# Nanobody mutations against a Klosneuvirinae ASCH domain-containing protein

The target is an ASCH domain-containing protein from Klosneuvirinae.

Target sequence: MDKIVLSKEIQQPYLDWIKSGEKVYEGRLKTKIEEWGLKIGRRIKFYDKENPDSWVLIDVTSLPTFADFGTAYDVLGSELIPHKTKNEVIKLYNDLFHNSDEKINDTEPSQMIKDKGVIAFGMRVITMRPLLQ

Starting nanobody: QVQLVESGGGLVQAGGSLRLSCAASGFTISNSIVHWYRQAPGKEREWVAAISSSGDSTHYADSVKGRFTISRDNAKNTVYLQMNSLKPEDTAVYYCNVLDRAKKPFREWYWGQGTQVTVSA

All structures are computer models, and all effects on binding are predicted from them rather than measured.

Trial 1. R101S is predicted to improve binding over the starting design. In the binder's CDR3, Arg101 forms a salt bridge with target Glu79, whereas serine makes no lasting contact. Binder Arg107 also pairs with Glu79, so a second arginine may be redundant. R101S is kept, and this design becomes the baseline.

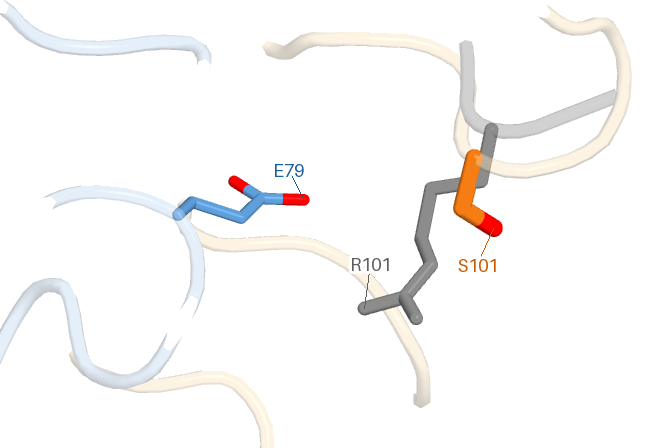
R101S beside target Glu79, with the old side chain in gray, the new one in orange and the target in blue. Throughout, dashed lines are the polar contacts of just the one model drawn; the text follows the consensus of the predictions, so the two can differ.

Trial 2. G55E+P105I ranks about level with the baseline. Position 55 in CDR2 has no persistent contact as either glycine or glutamate. In CDR3, Pro105 rests against target Ser20 and Met128, and isoleucine retains only Ser20. The pair seems tolerated, but neither mutation is carried forward.

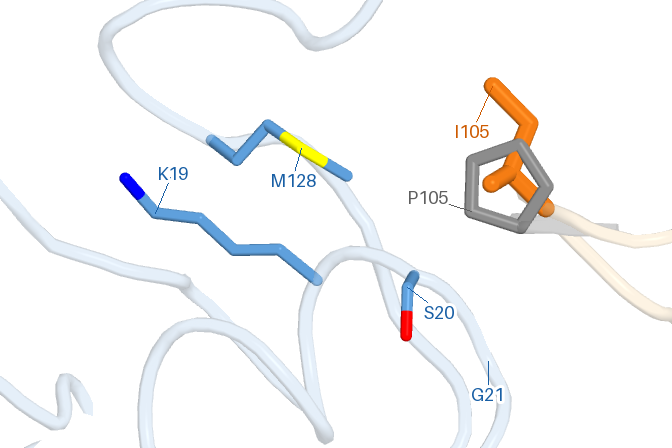
P105I with target Lys19, Ser20, Gly21 and Met128.

Trial 3. With W109D, predicted affinity falls. Trp109 in CDR3 spreads over target Val24, Tyr25, Thr61, Ser62 and Gly122 through Arg124, and hydrogen-bonds to Thr61 and the Met123 backbone. Aspartate touches only Thr61 and makes neither bond. Placing a charge where a large ring lay probably costs hydration with little in return. The baseline stands.

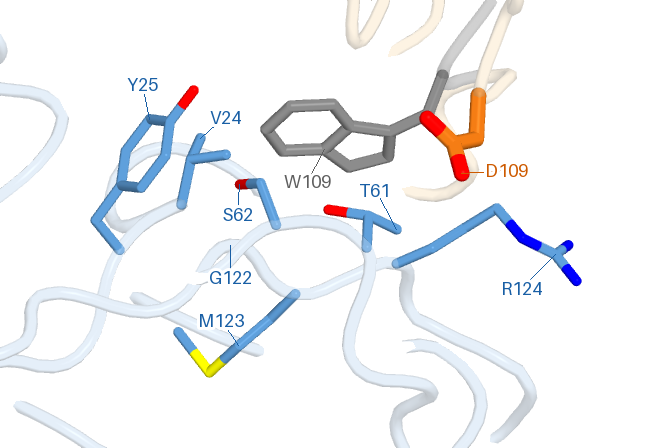
W109D with target Val24, Tyr25, Thr61, Ser62 and Gly122 through Arg124.

Trial 4. S52V+R107H ranks far worse. In the baseline, Ser52 in CDR2 lies against target Val75, while Arg107 in CDR3 hydrogen-bonds to the backbone of target Gly21 and pairs with Glu79. The variant cannot be placed reliably on the target, so its contacts are unknown. Histidine, shorter and mostly neutral, is probably a poor substitute for arginine, though valine may contribute. Both are dropped.

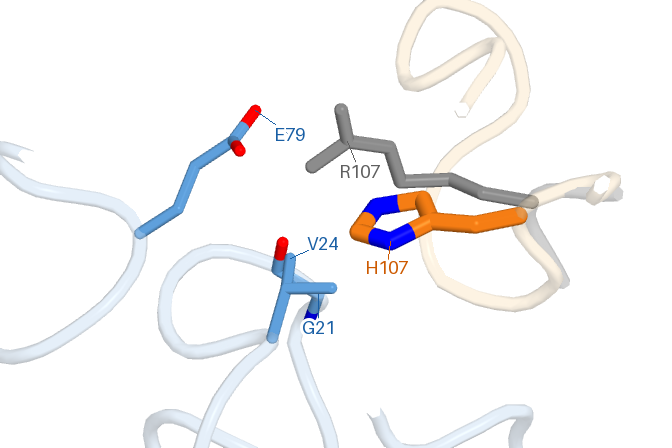
R107H with target Gly21, Val24 and Glu79.

Trial 5. R107W+E108P is computed to be strongly unfavorable. Tryptophan lies against target Gly21 and Val24 but gives up the arginine's hydrogen bond and salt bridge. Next door in CDR3, Glu108 only grazes target Arg124, and proline makes no stable contact. The lost polar bonds are a plausible cause, although proline could also distort the loop. The baseline is unchanged.

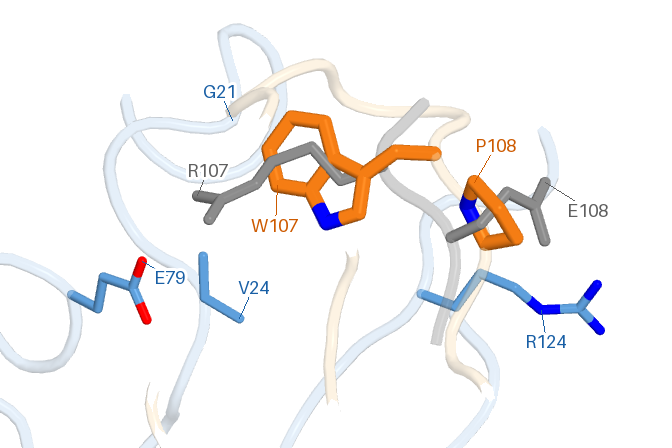
R107W+E108P with target Gly21, Val24, Glu79 and Arg124.

Trial 6. The I33Y+P105Y variant is expected to be a much weaker binder. In the baseline, Ile33 in CDR1 meets target Leu76, and Pro105 in CDR3 meets target Ser20 and Met128. Modelling yields no trustworthy arrangement for the variant. A bulky aromatic ring may not fit at one or both sites, and neither mutation is kept.

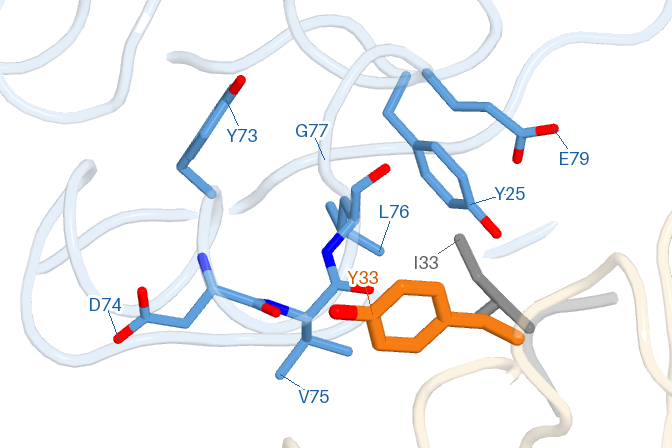
I33Y, overlaid on the baseline pose, with target Tyr25, Tyr73 through Gly77, and Glu79.

Trial 7. S52K is predicted to impair binding severely. Lysine preserves the serine's contact with target Val75 and adds a hydrogen bond to the Asp74 backbone. Elsewhere, however, binder Tyr37 loses its hydrogen bond to target Ser62, binder Glu44 its salt bridge to target Lys39, and binder Ser57 its packing against target Asp74. Accommodating the long side chain apparently shifts the wider interface, so Ser52 stays.

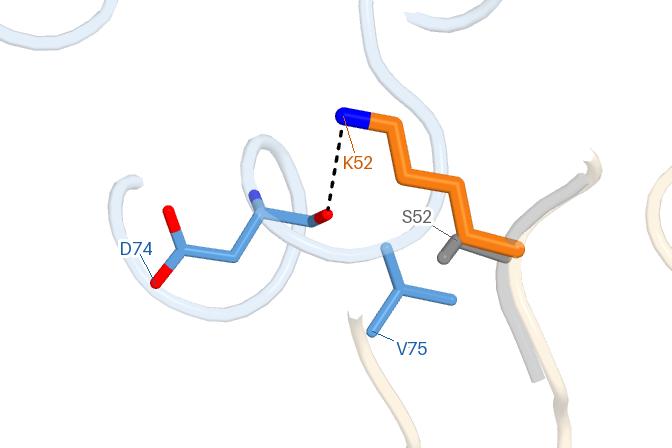
S52K with target Asp74 and Val75.

Trial 8. H35I+W109L ranks better. In CDR1, His35 hydrogen-bonds to target Tyr25 and touches both it and Pro64, while isoleucine keeps only Pro64. Leucine reduces the broad footprint of binder Trp109 to target Thr61 alone. In exchange, binder Trp47 hydrogen-bonds to target Thr65, binder Asn97 bonds to the backbone of target Thr61, and binder Leu99 meets that same threonine. The surfaces may settle together more comfortably, though neither mutation can be credited alone. Both enter the baseline.

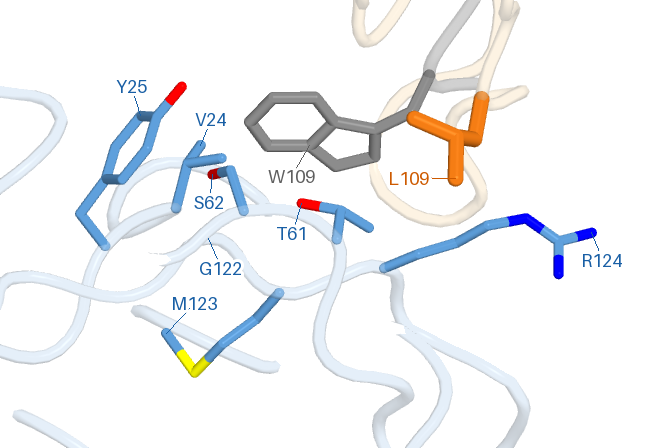
W109L with target Val24, Tyr25, Thr61, Ser62 and Gly122 through Arg124.

Trial 9. Predicted affinity falls sharply with I51R+P105I. Ile51 in CDR2 only brushes target Val75, and binder Pro105 now sits against target Lys19, Ser20 and Met128. No dependable model of the variant complex emerges. P105I was tolerated in trial 2, which casts suspicion on the arginine, although the baseline and partner mutation differed there. Both are discarded.

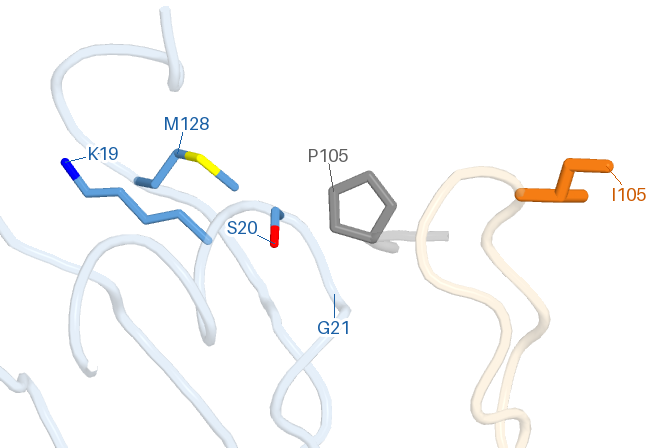
P105I, overlaid on the baseline pose, with target Lys19, Ser20, Gly21 and Met128.

Trial 10. A50G+F106I is computed to be highly unfavorable. Ala50 in CDR2 has only marginal contact with target Val75, but Phe106 in CDR3 covers a hydrophobic stretch of target strand at Val125, Ile126 and Met128. The variant's placement is too uncertain to interpret. Isoleucine may cover that patch less well, or glycine may loosen CDR2. The baseline holds.

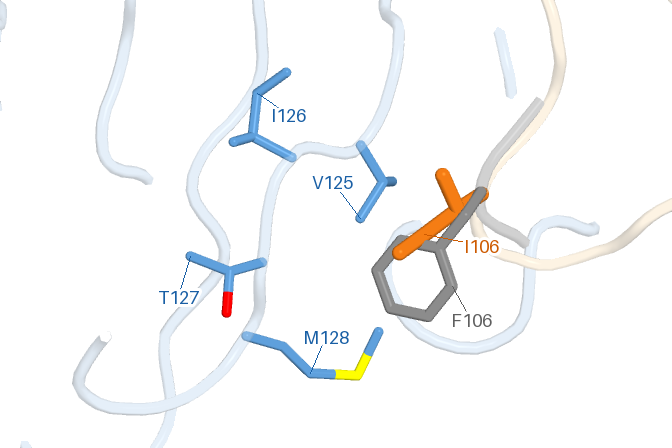
F106I with target Val125, Ile126, Thr127 and Met128.

Trial 11. With I35M+H59Y, predicted affinity rises. Binder Ile35 touches only target Pro64, whereas the longer, flexible methionine also reaches Tyr25 and Ser62. In CDR2, tyrosine retains the histidine's contacts with target Phe66 and Thr71, lies against Thr65, and hydrogen-bonds to the backbone of Ala67 instead of Thr65. Longer reach at either site could explain the gain, which comes despite the loss of the hydrogen bond from binder Trp47 to target Thr65. Both mutations join the baseline.

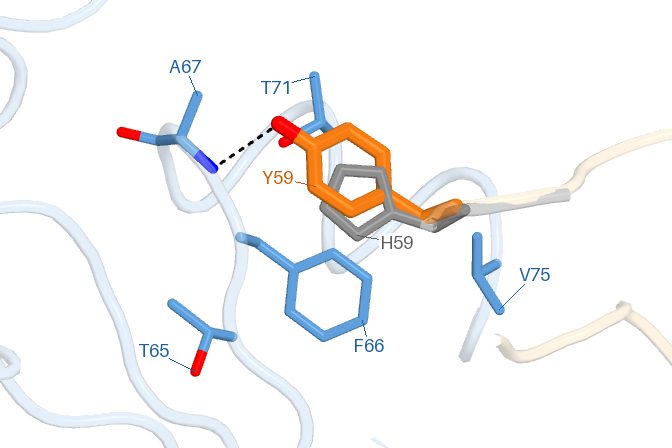
H59Y with target Thr65, Phe66, Ala67, Thr71 and Val75.

Trial 12. K104E+L109T ranks much worse. Lys104 in CDR3 skims target Ser20 and Gly21, and glutamate has no lasting contact. Threonine touches target Thr61 as leucine does, yet binder Ile33, Met35 and Asn97 lose their respective links to target Tyr25, Ser62 and Thr61. Either the charge reversal or the smaller, more polar residue at 109 could unsettle the fit. Neither is retained.

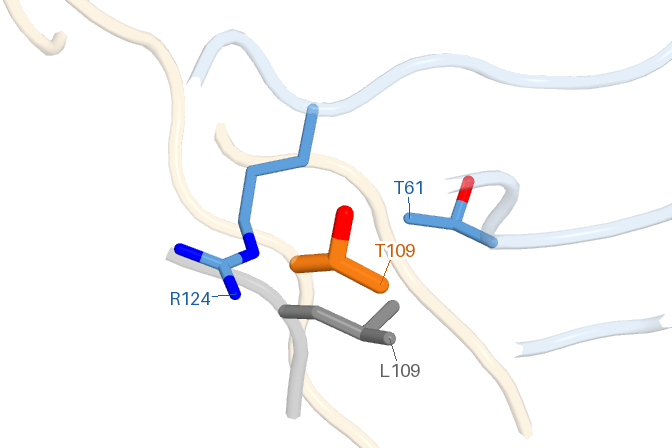
L109T with target Thr61 and Arg124.

Trial 13. I51L is predicted to impair binding greatly. Only a glancing contact with target Val75 disappears at the mutated site, which hardly explains the result. Farther away, the same links are lost as in trial 12, while binder Ile33 and Leu99 pick up contacts with target Glu79. Ile51 may therefore act indirectly, by supporting the binder's shape, and it stays.

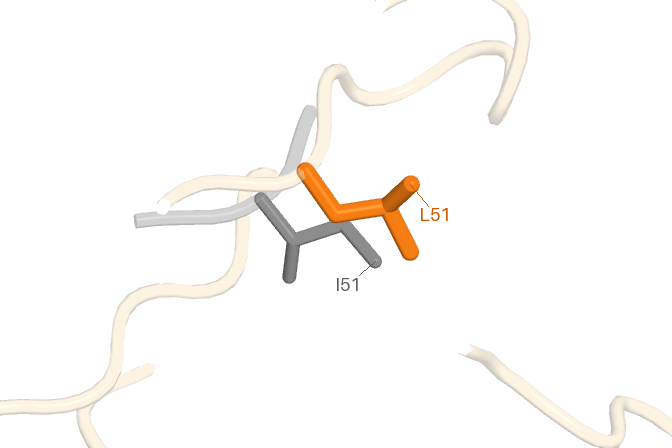
I51L, with no target residue near enough to be drawn.

Trial 14. R107E is expected to give a far weaker binder, and the variant has no reliably modelled position on the target. Glutamate cannot donate the arginine's hydrogen bond to target Gly21 and would be expected to repel target Glu79. This single mutation supports what trials 4 and 5 suggest about the value of Arg107, which remains in the baseline.

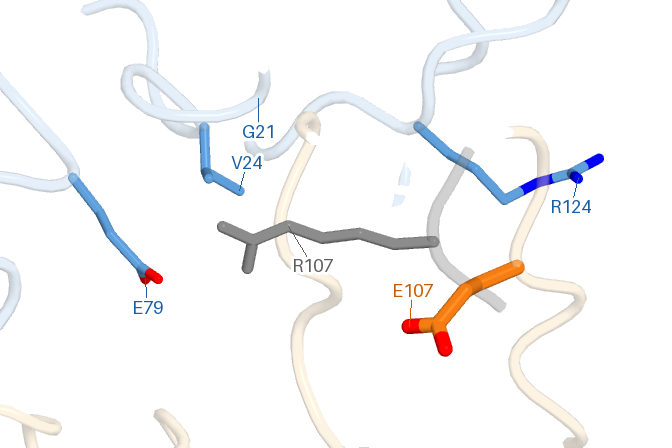
R107E, overlaid on the baseline pose, with target Gly21, Val24, Glu79 and Arg124.

Trial 15. Predicted affinity drops steeply with I51S. Serine grazes target Val75 just as isoleucine does, so direct contact offers no explanation. Once again, binder Ile33, Met35 and Asn97 lose their links to target Tyr25, Ser62 and Thr61. Since leucine also fares poorly, isoleucine's particular branched shape probably matters beyond its hydrophobicity. The mutation is not kept.

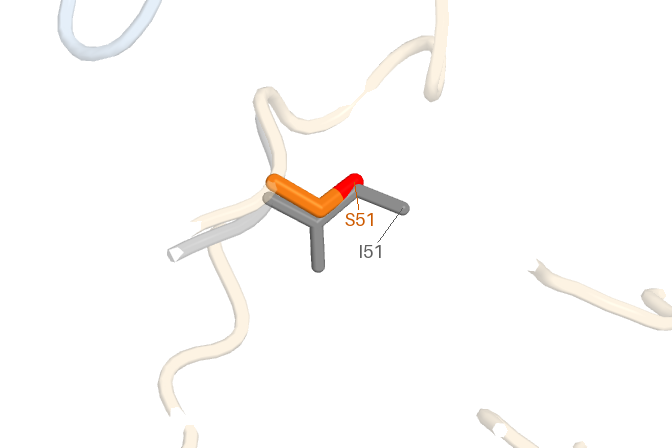
I51S, with no target residue within drawing range.

The best design overall comes from trial 11. It carries H35M+H59Y+R101S+W109L relative to the start, ranks far better than that design, and has a confidently predicted interface.

Final nanobody: QVQLVESGGGLVQAGGSLRLSCAASGFTISNSIVMWYRQAPGKEREWVAAISSSGDSTYYADSVKGRFTISRDNAKNTVYLQMNSLKPEDTAVYYCNVLDSAKKPFRELYWGQGTQVTVSA

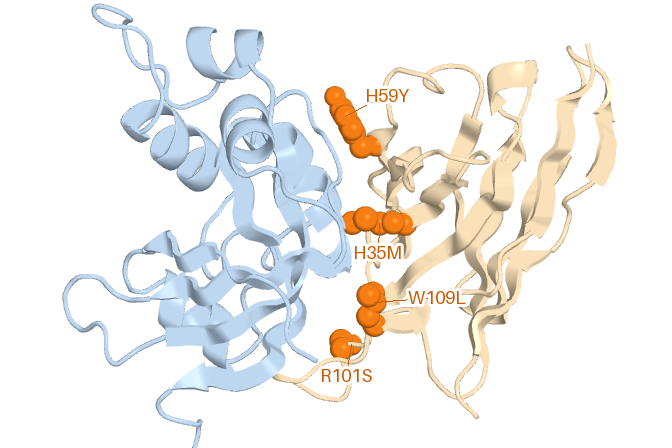
The final complex, with the target in pale blue, the binder in pale orange and the side chains that differ from the start as orange spheres.

Against this target, the predictions favor a CDR3 with arginine at 107 to link target Gly21 and Glu79, phenylalanine at 106 over the hydrophobic strand, and compact proline at 105. Serine is preferred to arginine at 101. Leucine at 109 does well alongside a nonpolar residue at 35, and the best combination has methionine at 35 reaching target Tyr25, Ser62 and Pro64, with tyrosine at 59 along target Thr65 to Ala67. The binder's framework also carries the interface, though it is untested by mutation: aromatic Tyr37, Trp47 and Trp111 cover target Ile40 and the stretch from Ser62 to Thr65, and Glu44 pairs with target Lys39.

The predictions argue against acidic residues at binder positions 107 and 109, lysine at 52, and even a conservative replacement of Ile51. They favor judging the fit of the whole interface, since a new local bond can come with larger losses elsewhere.